# A nanobody against a Brumimicrobium DUF3081 protein

Let's begin with a glutamate. It sits on a helix of our target, a DUF3081 domain-containing protein from Brumimicrobium, and it places a charge right beside the hydrophobic patch where that helix meets a sheet.

Here is the target: MKQDSKKQTELLKSIENFIITSNLTFRVEDDKGDYLFYLTSKSGLPFTFDVCDGYVEFYGDKSHDLINYYDSDFIEKTLKMIQSYLE

And here is the starting nanobody: QVQLVESGGGSVQAGGSLRLSCAASGSILSFYAVGWFRQAPGKEREGVAALFRRFGTEYYADSVKGRFTVSLDNAKNTVYLQMNSLKPEDTALYYCAANSDRYWISTGEEFFDYWGQGTQVTVSA

Numbering runs sequentially along each chain and follows no antibody scheme. Nothing here is measured: the structures are computed, and every effect on binding is a judgment drawn from how a prediction rates the interface.

Our glutamate is the target's Glu16. The binder's CDR2 loop covers it, along with nearby Ile20 and the hydrophobic patch, while CDR3 runs beside the target's Thr25 to Glu29, pairing backbone with backbone. Each candidate is made from the best design so far and compared with it.

## Phe55→Ala

We first cut Phe55, in CDR2, back to alanine. Its ring lies against the target's Leu12, Glu16, Val28, Tyr35 and Phe37. The change seems to hurt predicted binding badly. No reliable pose emerges, so we have no new contacts to inspect, but a methyl group presumably cannot fill the space between helix and sheet.

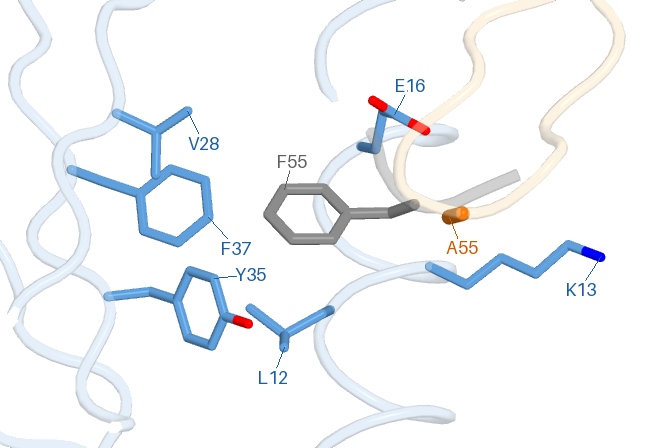
Phe55→Ala laid onto the earlier pose, with the old side chain gray, the new one orange, and target residues including Leu12, Tyr35 and Phe37 blue. The close-ups each come from a single predicted structure, whose polar contacts are dashed; the text counts only contacts that most of the models share.

## Ser106→Ile and Phe111→Ala

Both of these CDR3 residues rest on the target's Thr25, and Ser106 also hydrogen-bonds to it. Where Ser106→Ile and Phe111→Ala are made together, predicted affinity falls steeply. The binder cannot be placed with confidence. Losing support around Thr25 may be the cause, though we cannot divide the blame between the substitutions.

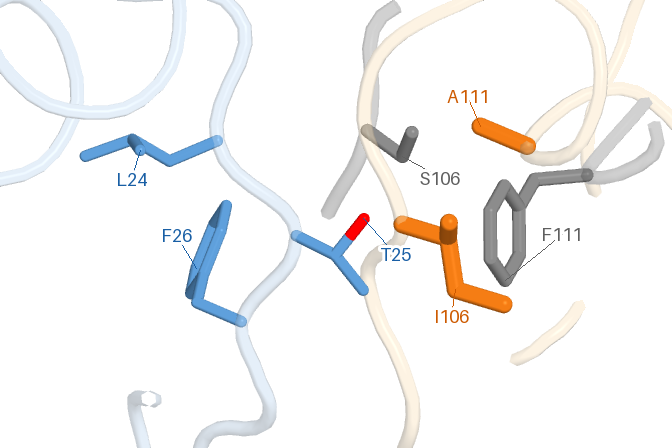
Ser106→Ile and Phe111→Ala beside the target's Leu24, Thr25 and Phe26.

## Phe52→Asp

Phe52, in CDR2, leans on the target's Ile20. The complex bearing Phe52→Asp is predicted to be far looser than the starting one, and its geometry is uncertain. A carboxylate is costly to strip of water and probably makes a poor partner for isoleucine.

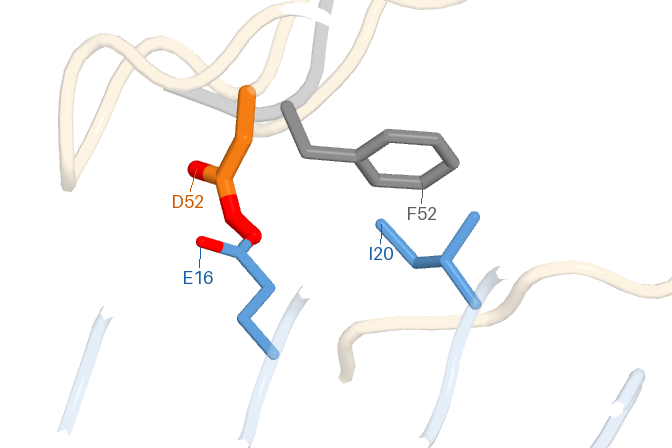
Phe52→Asp with the target's Glu16 and Ile20.

## Phe55→Gly and Gly56→Arg

This candidate takes the Phe55 ring off the hydrophobic patch and puts arginine in place of Gly56, whose backbone hydrogen-bonds to the target's Lys13. The pair seems to do great harm to modelled binding. There is no trustworthy pose to read. An uncovered patch could explain the result, as could a positive charge near Lys13.

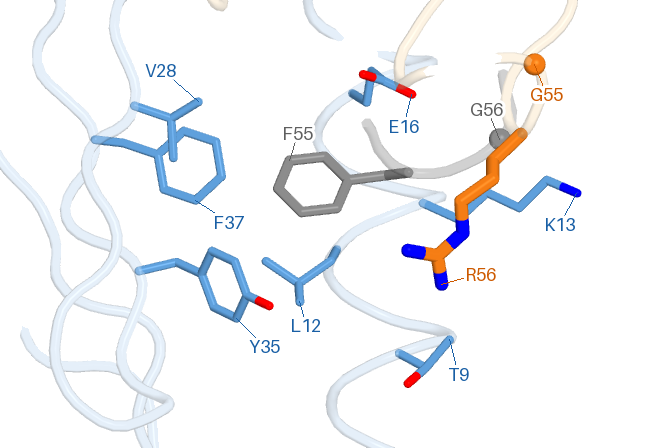
Phe55→Gly and Gly56→Arg laid onto the earlier pose, near the target's Leu12, Lys13, Glu16 and Phe37.

## Phe55→Leu

Suppose the binder's residue on the patch stays hydrophobic but loses its ring. With Phe55→Leu, expected affinity drops sharply, and the prediction settles on no dependable arrangement. Hydrophobicity alone appears insufficient, which suggests that the ring's reach and flat shape matter.

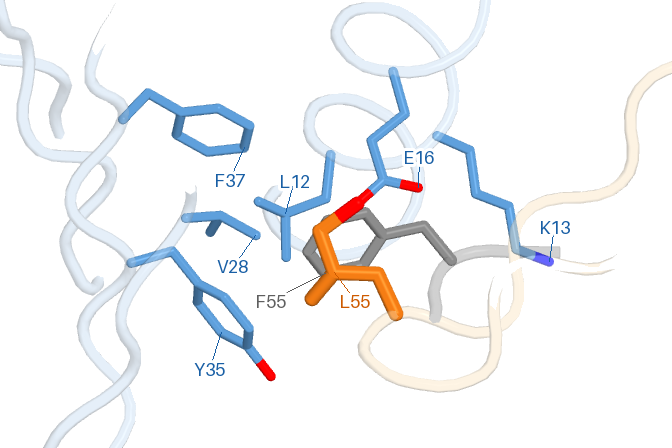
Phe55→Leu among the target's Leu12, Glu16, Val28, Tyr35 and Phe37.

## Thr57→Tyr

Thr57, in CDR2, hydrogen-bonds to the target's Glu16 through both backbone and side chain, and nestles against Glu16, Asn17 and Ile20. With Thr57→Tyr, the computed complex is likely much looser. Its pose is unresolved, but tyrosine may be too bulky for a spot so close to the helix.

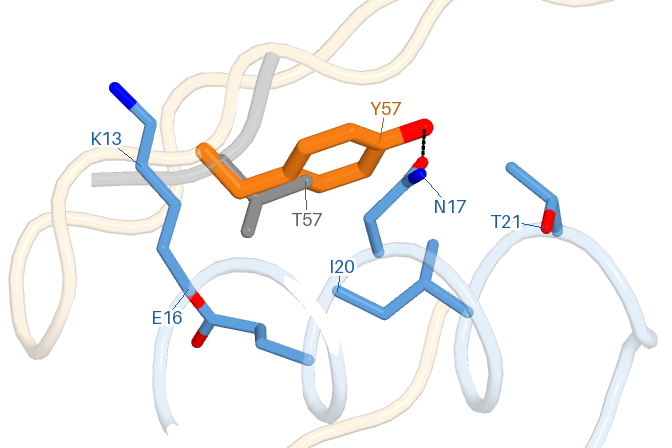
Thr57→Tyr beside the target's Glu16, Asn17, Ile20 and Thr21.

## Tyr59→Ser

Tyr59 is another CDR2 aromatic resting on the target's Ile20. Changing it to serine seems to do nothing much to predicted binding. Serine only grazes Ile20, so this ring's contact looks dispensable. With no gain, we keep the starting design.

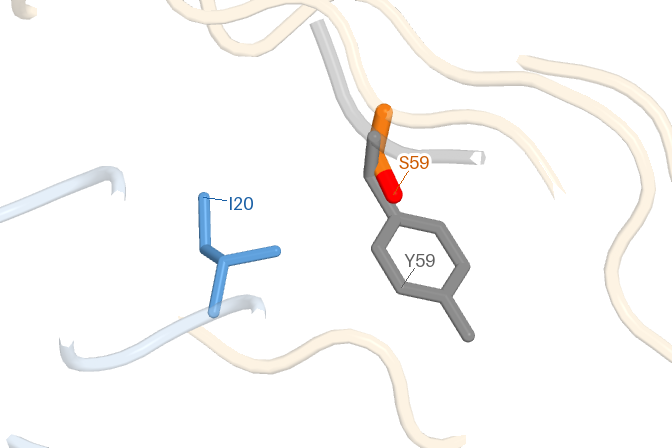
Tyr59→Ser with the target's Ile20.

## Arg102→Glu and Ile105→Val

Now to CDR3. Arg102 forms a salt bridge with the target's Asp30. Ile105 touches the target's Glu16, Phe26 and Val28, and pairs its backbone with that of Phe26. Where Arg102→Glu and Ile105→Val are made, predicted affinity climbs, and this becomes the best design so far.

Glu102 merely brushes the target's Arg27, while Val105 keeps both packing and backbone pairing with Phe26. The binder's Tyr32 now reaches Glu16 and Phe26, hydrogen-bonding to the former, although its Tyr103 and Ser106 lose hydrogen bonds. Perhaps the smaller valine lets the loops settle differently, but neither substitution is tested alone.

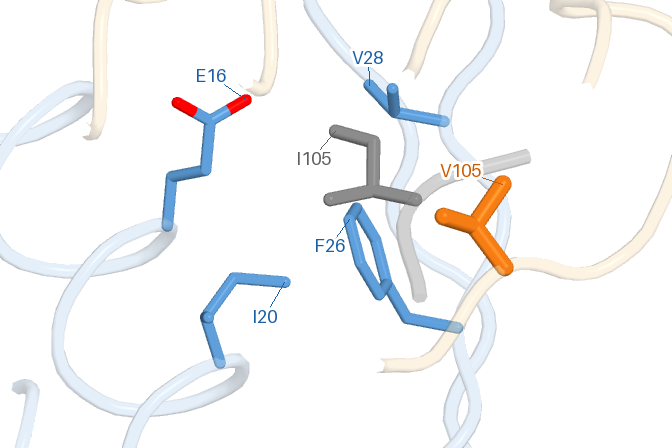
Ile105→Val among the target's Glu16, Ile20, Phe26 and Val28.

## Phe55→Tyr

In this new background, Phe55 still covers the patch, and its backbone also hydrogen-bonds to the target's Glu16. The complex bearing Phe55→Tyr is predicted to be looser than with the best design so far. Tyrosine contacts Leu12, Lys13 and Glu16 on the target's helix but leaves the sheet, and the binder's Tyr32 disengages. The added hydroxyl probably fits poorly in the nonpolar patch.

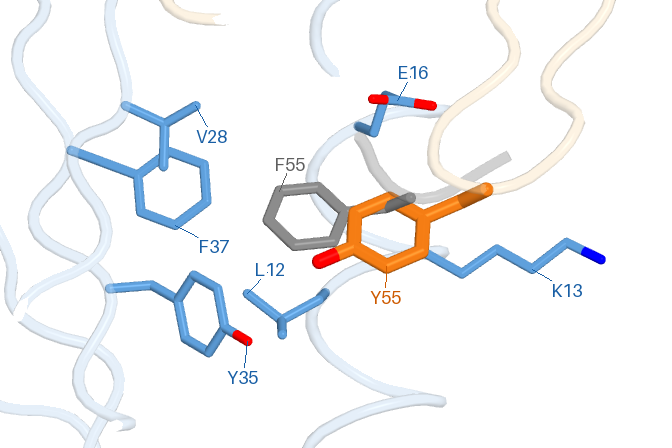
Phe55→Tyr with the target's Leu12, Lys13, Glu16, Tyr35 and Phe37.

## Glu58→Thr

Glu58, in CDR2, has no steady contact with the target. Its change to threonine seems to hurt modelled binding. Thr58 scarcely reaches the target's Asn17. Elsewhere, the binder's Tyr103 regains its backbone pairing, Tyr32 loses its contacts, and Glu102 comes near the target's like-charged Asp30. Any effect may be indirect, since the local contacts don't explain it.

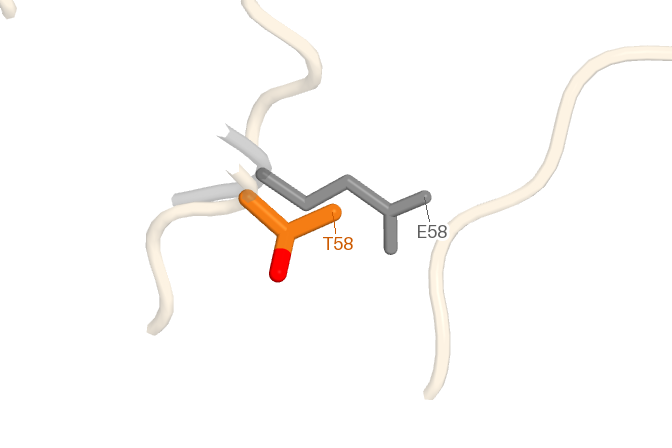
Glu58→Thr, with no target residue close enough to be drawn.

## Gly108→Lys

Gly108, in CDR3, also lacks a steady partner. Where Gly108→Lys is made, computed affinity rises, and we carry the lysine forward.

It lightly touches the target's Asn23 and Thr25. The binder's Tyr103 lies against the target's Arg27 and Glu29 and pairs with the Val28 backbone, while Tyr32 lets go. We saw similar shifts with Glu58→Thr, so they are hardly a full explanation. Replacing glycine may steady the loop, and a positive charge may suit the nearby C-terminal end of the target's helix.

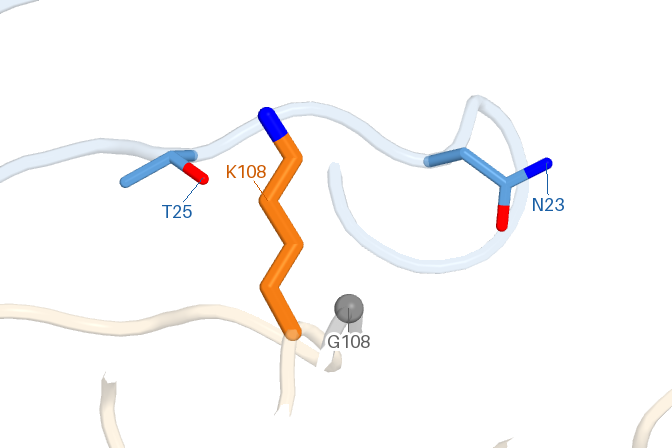
Gly108→Lys near the target's Asn23 and Thr25.

## Thr107→Arg

Next door, the binder's Thr107 sits against the target's Ile20. The complex bearing Thr107→Arg is predicted to be tighter, making this the best design so far.

Arginine keeps the Ile20 contact, adds one with the target's Asn23, and hydrogen-bonds to the backbone of Ile20 and Thr21. The binder's Lys108 gains a bond to the Asn23 backbone, though Arg54 and Val105 give up some packing. Carbonyls at the end of a helix lack their usual partners, so a long, positive hydrogen-bond donor plausibly caps them.

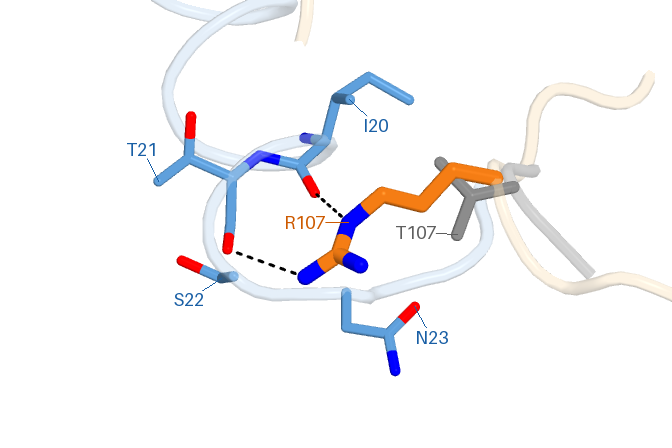
Thr107→Arg beside the target's Ile20, Thr21, Ser22 and Asn23.

## Arg107→Gly

This candidate removes the side chain that reaches the target's Ile20, Thr21 and Asn23. The Arg107→Gly change seems to weaken predicted binding. Glycine makes only glancing contact with the target's Ile20 and Leu24, and the binder's Lys108 loses its hydrogen bond. That fits the capping idea, although extra flexibility could also contribute. Arginine stays.

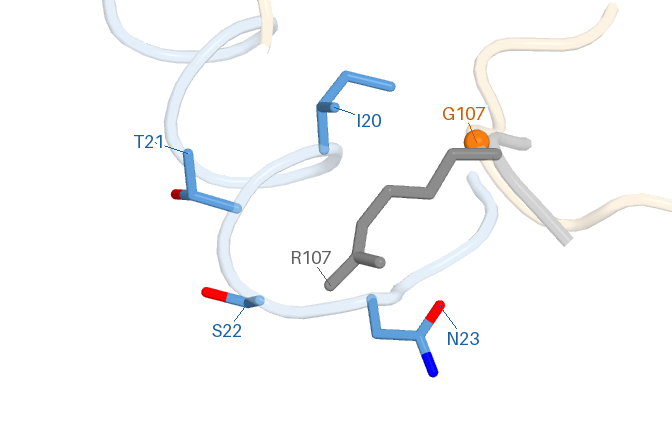
Arg107→Gly with the target's Ile20 through Asn23.

## Arg54→Ala

Back in CDR2, Arg54 forms a salt bridge with the target's Asp30. With Arg54→Ala, expected affinity slips. Alanine just skims the target's Glu16, and the binder's Tyr103 and Lys108 lose hydrogen bonds. The salt bridge probably helps hold this side of the interface in place.

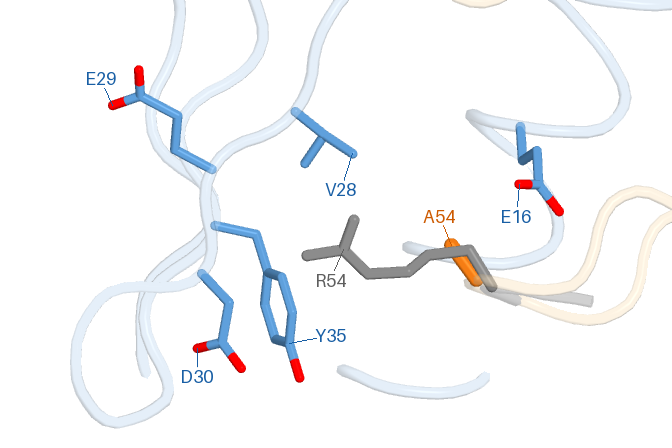
Arg54→Ala near the target's Glu16, Val28 and Asp30.

## Phe52→Tyr and Arg54→Asn

Here Phe52, on the target's Ile20, gains a hydroxyl, while Arg54, the partner of its Asp30, becomes asparagine. The modelled complex is likely looser than with the best design so far. Tyr52 still rests on Ile20, but Asn54 hardly reaches the target, brushing Glu16 and Val28. The missing salt bridge is the natural suspect, though we cannot clear the tyrosine.

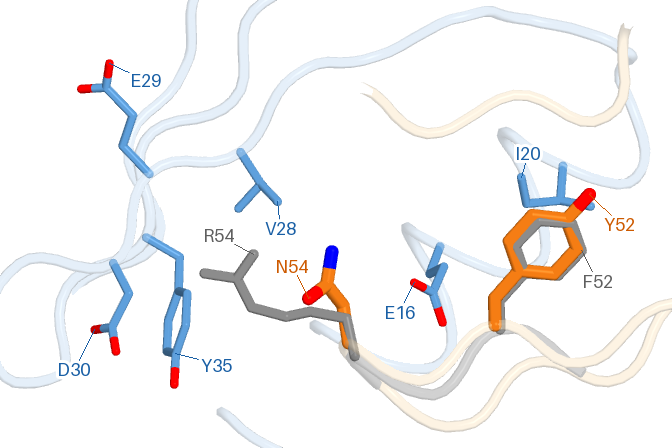
Phe52→Tyr and Arg54→Asn with the target's Glu16, Ile20, Val28 and Asp30.

## Phe55→Leu and Glu58→His

Leucine again replaces Phe55 on the patch, now alongside histidine in place of Glu58, which has no steady target contact. The combination seems to hurt computed binding. Leu55 reaches the target's Leu12, Glu16 and Phe37 but misses Val28 and Tyr35, and the binder's backbone at 55 and 56 loses its bonds to Glu16. His58 finds no partner. An underfilled patch would agree with what leucine alone showed us.

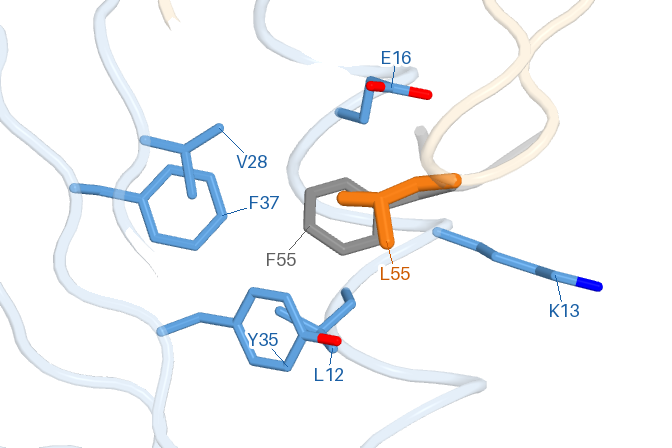
Phe55→Leu against the target's Leu12, Glu16, Val28, Tyr35 and Phe37.

## Phe55→His and Trp104→Ile

Phe55 bridges the target's helix and sheet, while Trp104, in CDR3, lies across its Thr25, Phe26 and Arg27. Where Phe55→His and Trp104→Ile are made, predicted affinity declines. His55 touches only the helix, Ile104 retains only Arg27, and the binder's Val105 shifts its packing from the target's Phe26 to Ile19 and Ile20. Both substitutions cover less of the site, so either could be responsible.

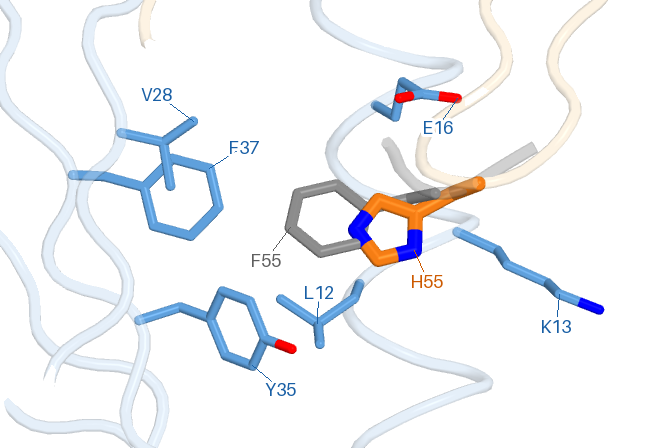
Phe55→His among the target's Leu12, Lys13, Glu16, Val28 and Phe37.

## Thr57→Tyr in the new background

Thr57 still holds the target's Glu16 and lies along the helix, and now also hydrogen-bonds to the Asn17 backbone. The complex bearing Thr57→Tyr is predicted to be looser. This time we have a pose: tyrosine extends to the target's Thr21 and bonds to Asn17, but the side-chain bond to Glu16 is gone, as are those from the binder's backbone at 55 and 56. Wider contact apparently does not repay disturbing that network.

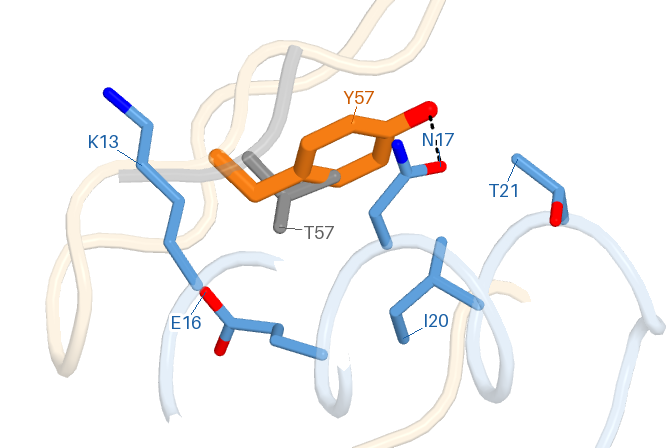
Thr57→Tyr along the target's Lys13, Glu16, Asn17, Ile20 and Thr21.

## What this target wants from a binder

The best design overall carries Arg102→Glu, Ile105→Val, Thr107→Arg and Gly108→Lys. It is predicted to bind far better than the start, with a confidently modelled interface.

Its sequence is: QVQLVESGGGSVQAGGSLRLSCAASGSILSFYAVGWFRQAPGKEREGVAALFRRFGTEYYADSVKGRFTVSLDNAKNTVYLQMNSLKPEDTALYYCAANSDEYWVSRKEEFFDYWGQGTQVTVSA

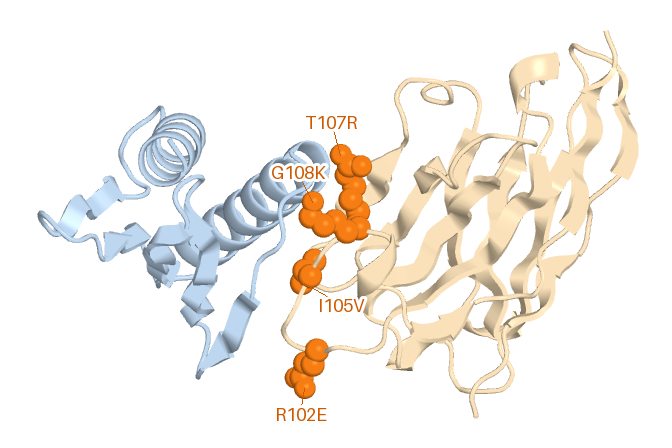
The whole final complex, with the target pale blue, the binder pale orange, and side chains that differ from the start as orange spheres.

In CDR2, the predictions favor phenylalanine at 55, spanning the target's helix and sheet; every candidate that replaces it fares worse. They favor a compact threonine at 57, within the hydrogen-bond network around the target's Glu16, and arginine at 54, facing its Asp30. Phenylalanine at 52 suits the target's Ile20, whereas the ring at 59 appears optional.

In CDR3, they favor long, positive donors at 107 and 108, near the backbone carbonyls where the target's helix ends. The binder's Tyr103 and Val105 pair with the target's backbone, and Trp104, Ser106 and Phe111 gather around its Thr25, though these last residues are only changed in paired substitutions. Glu102 and Val105 are likewise supported only together, and Glu102 ends up near the target's Asp30, so we shouldn't conclude that an acid is preferred there.

The predictions argue against shrinking position 55 or making it more polar, putting an acid at 52 or a bulky ring at 57, and giving up the arginine at either 54 or 107.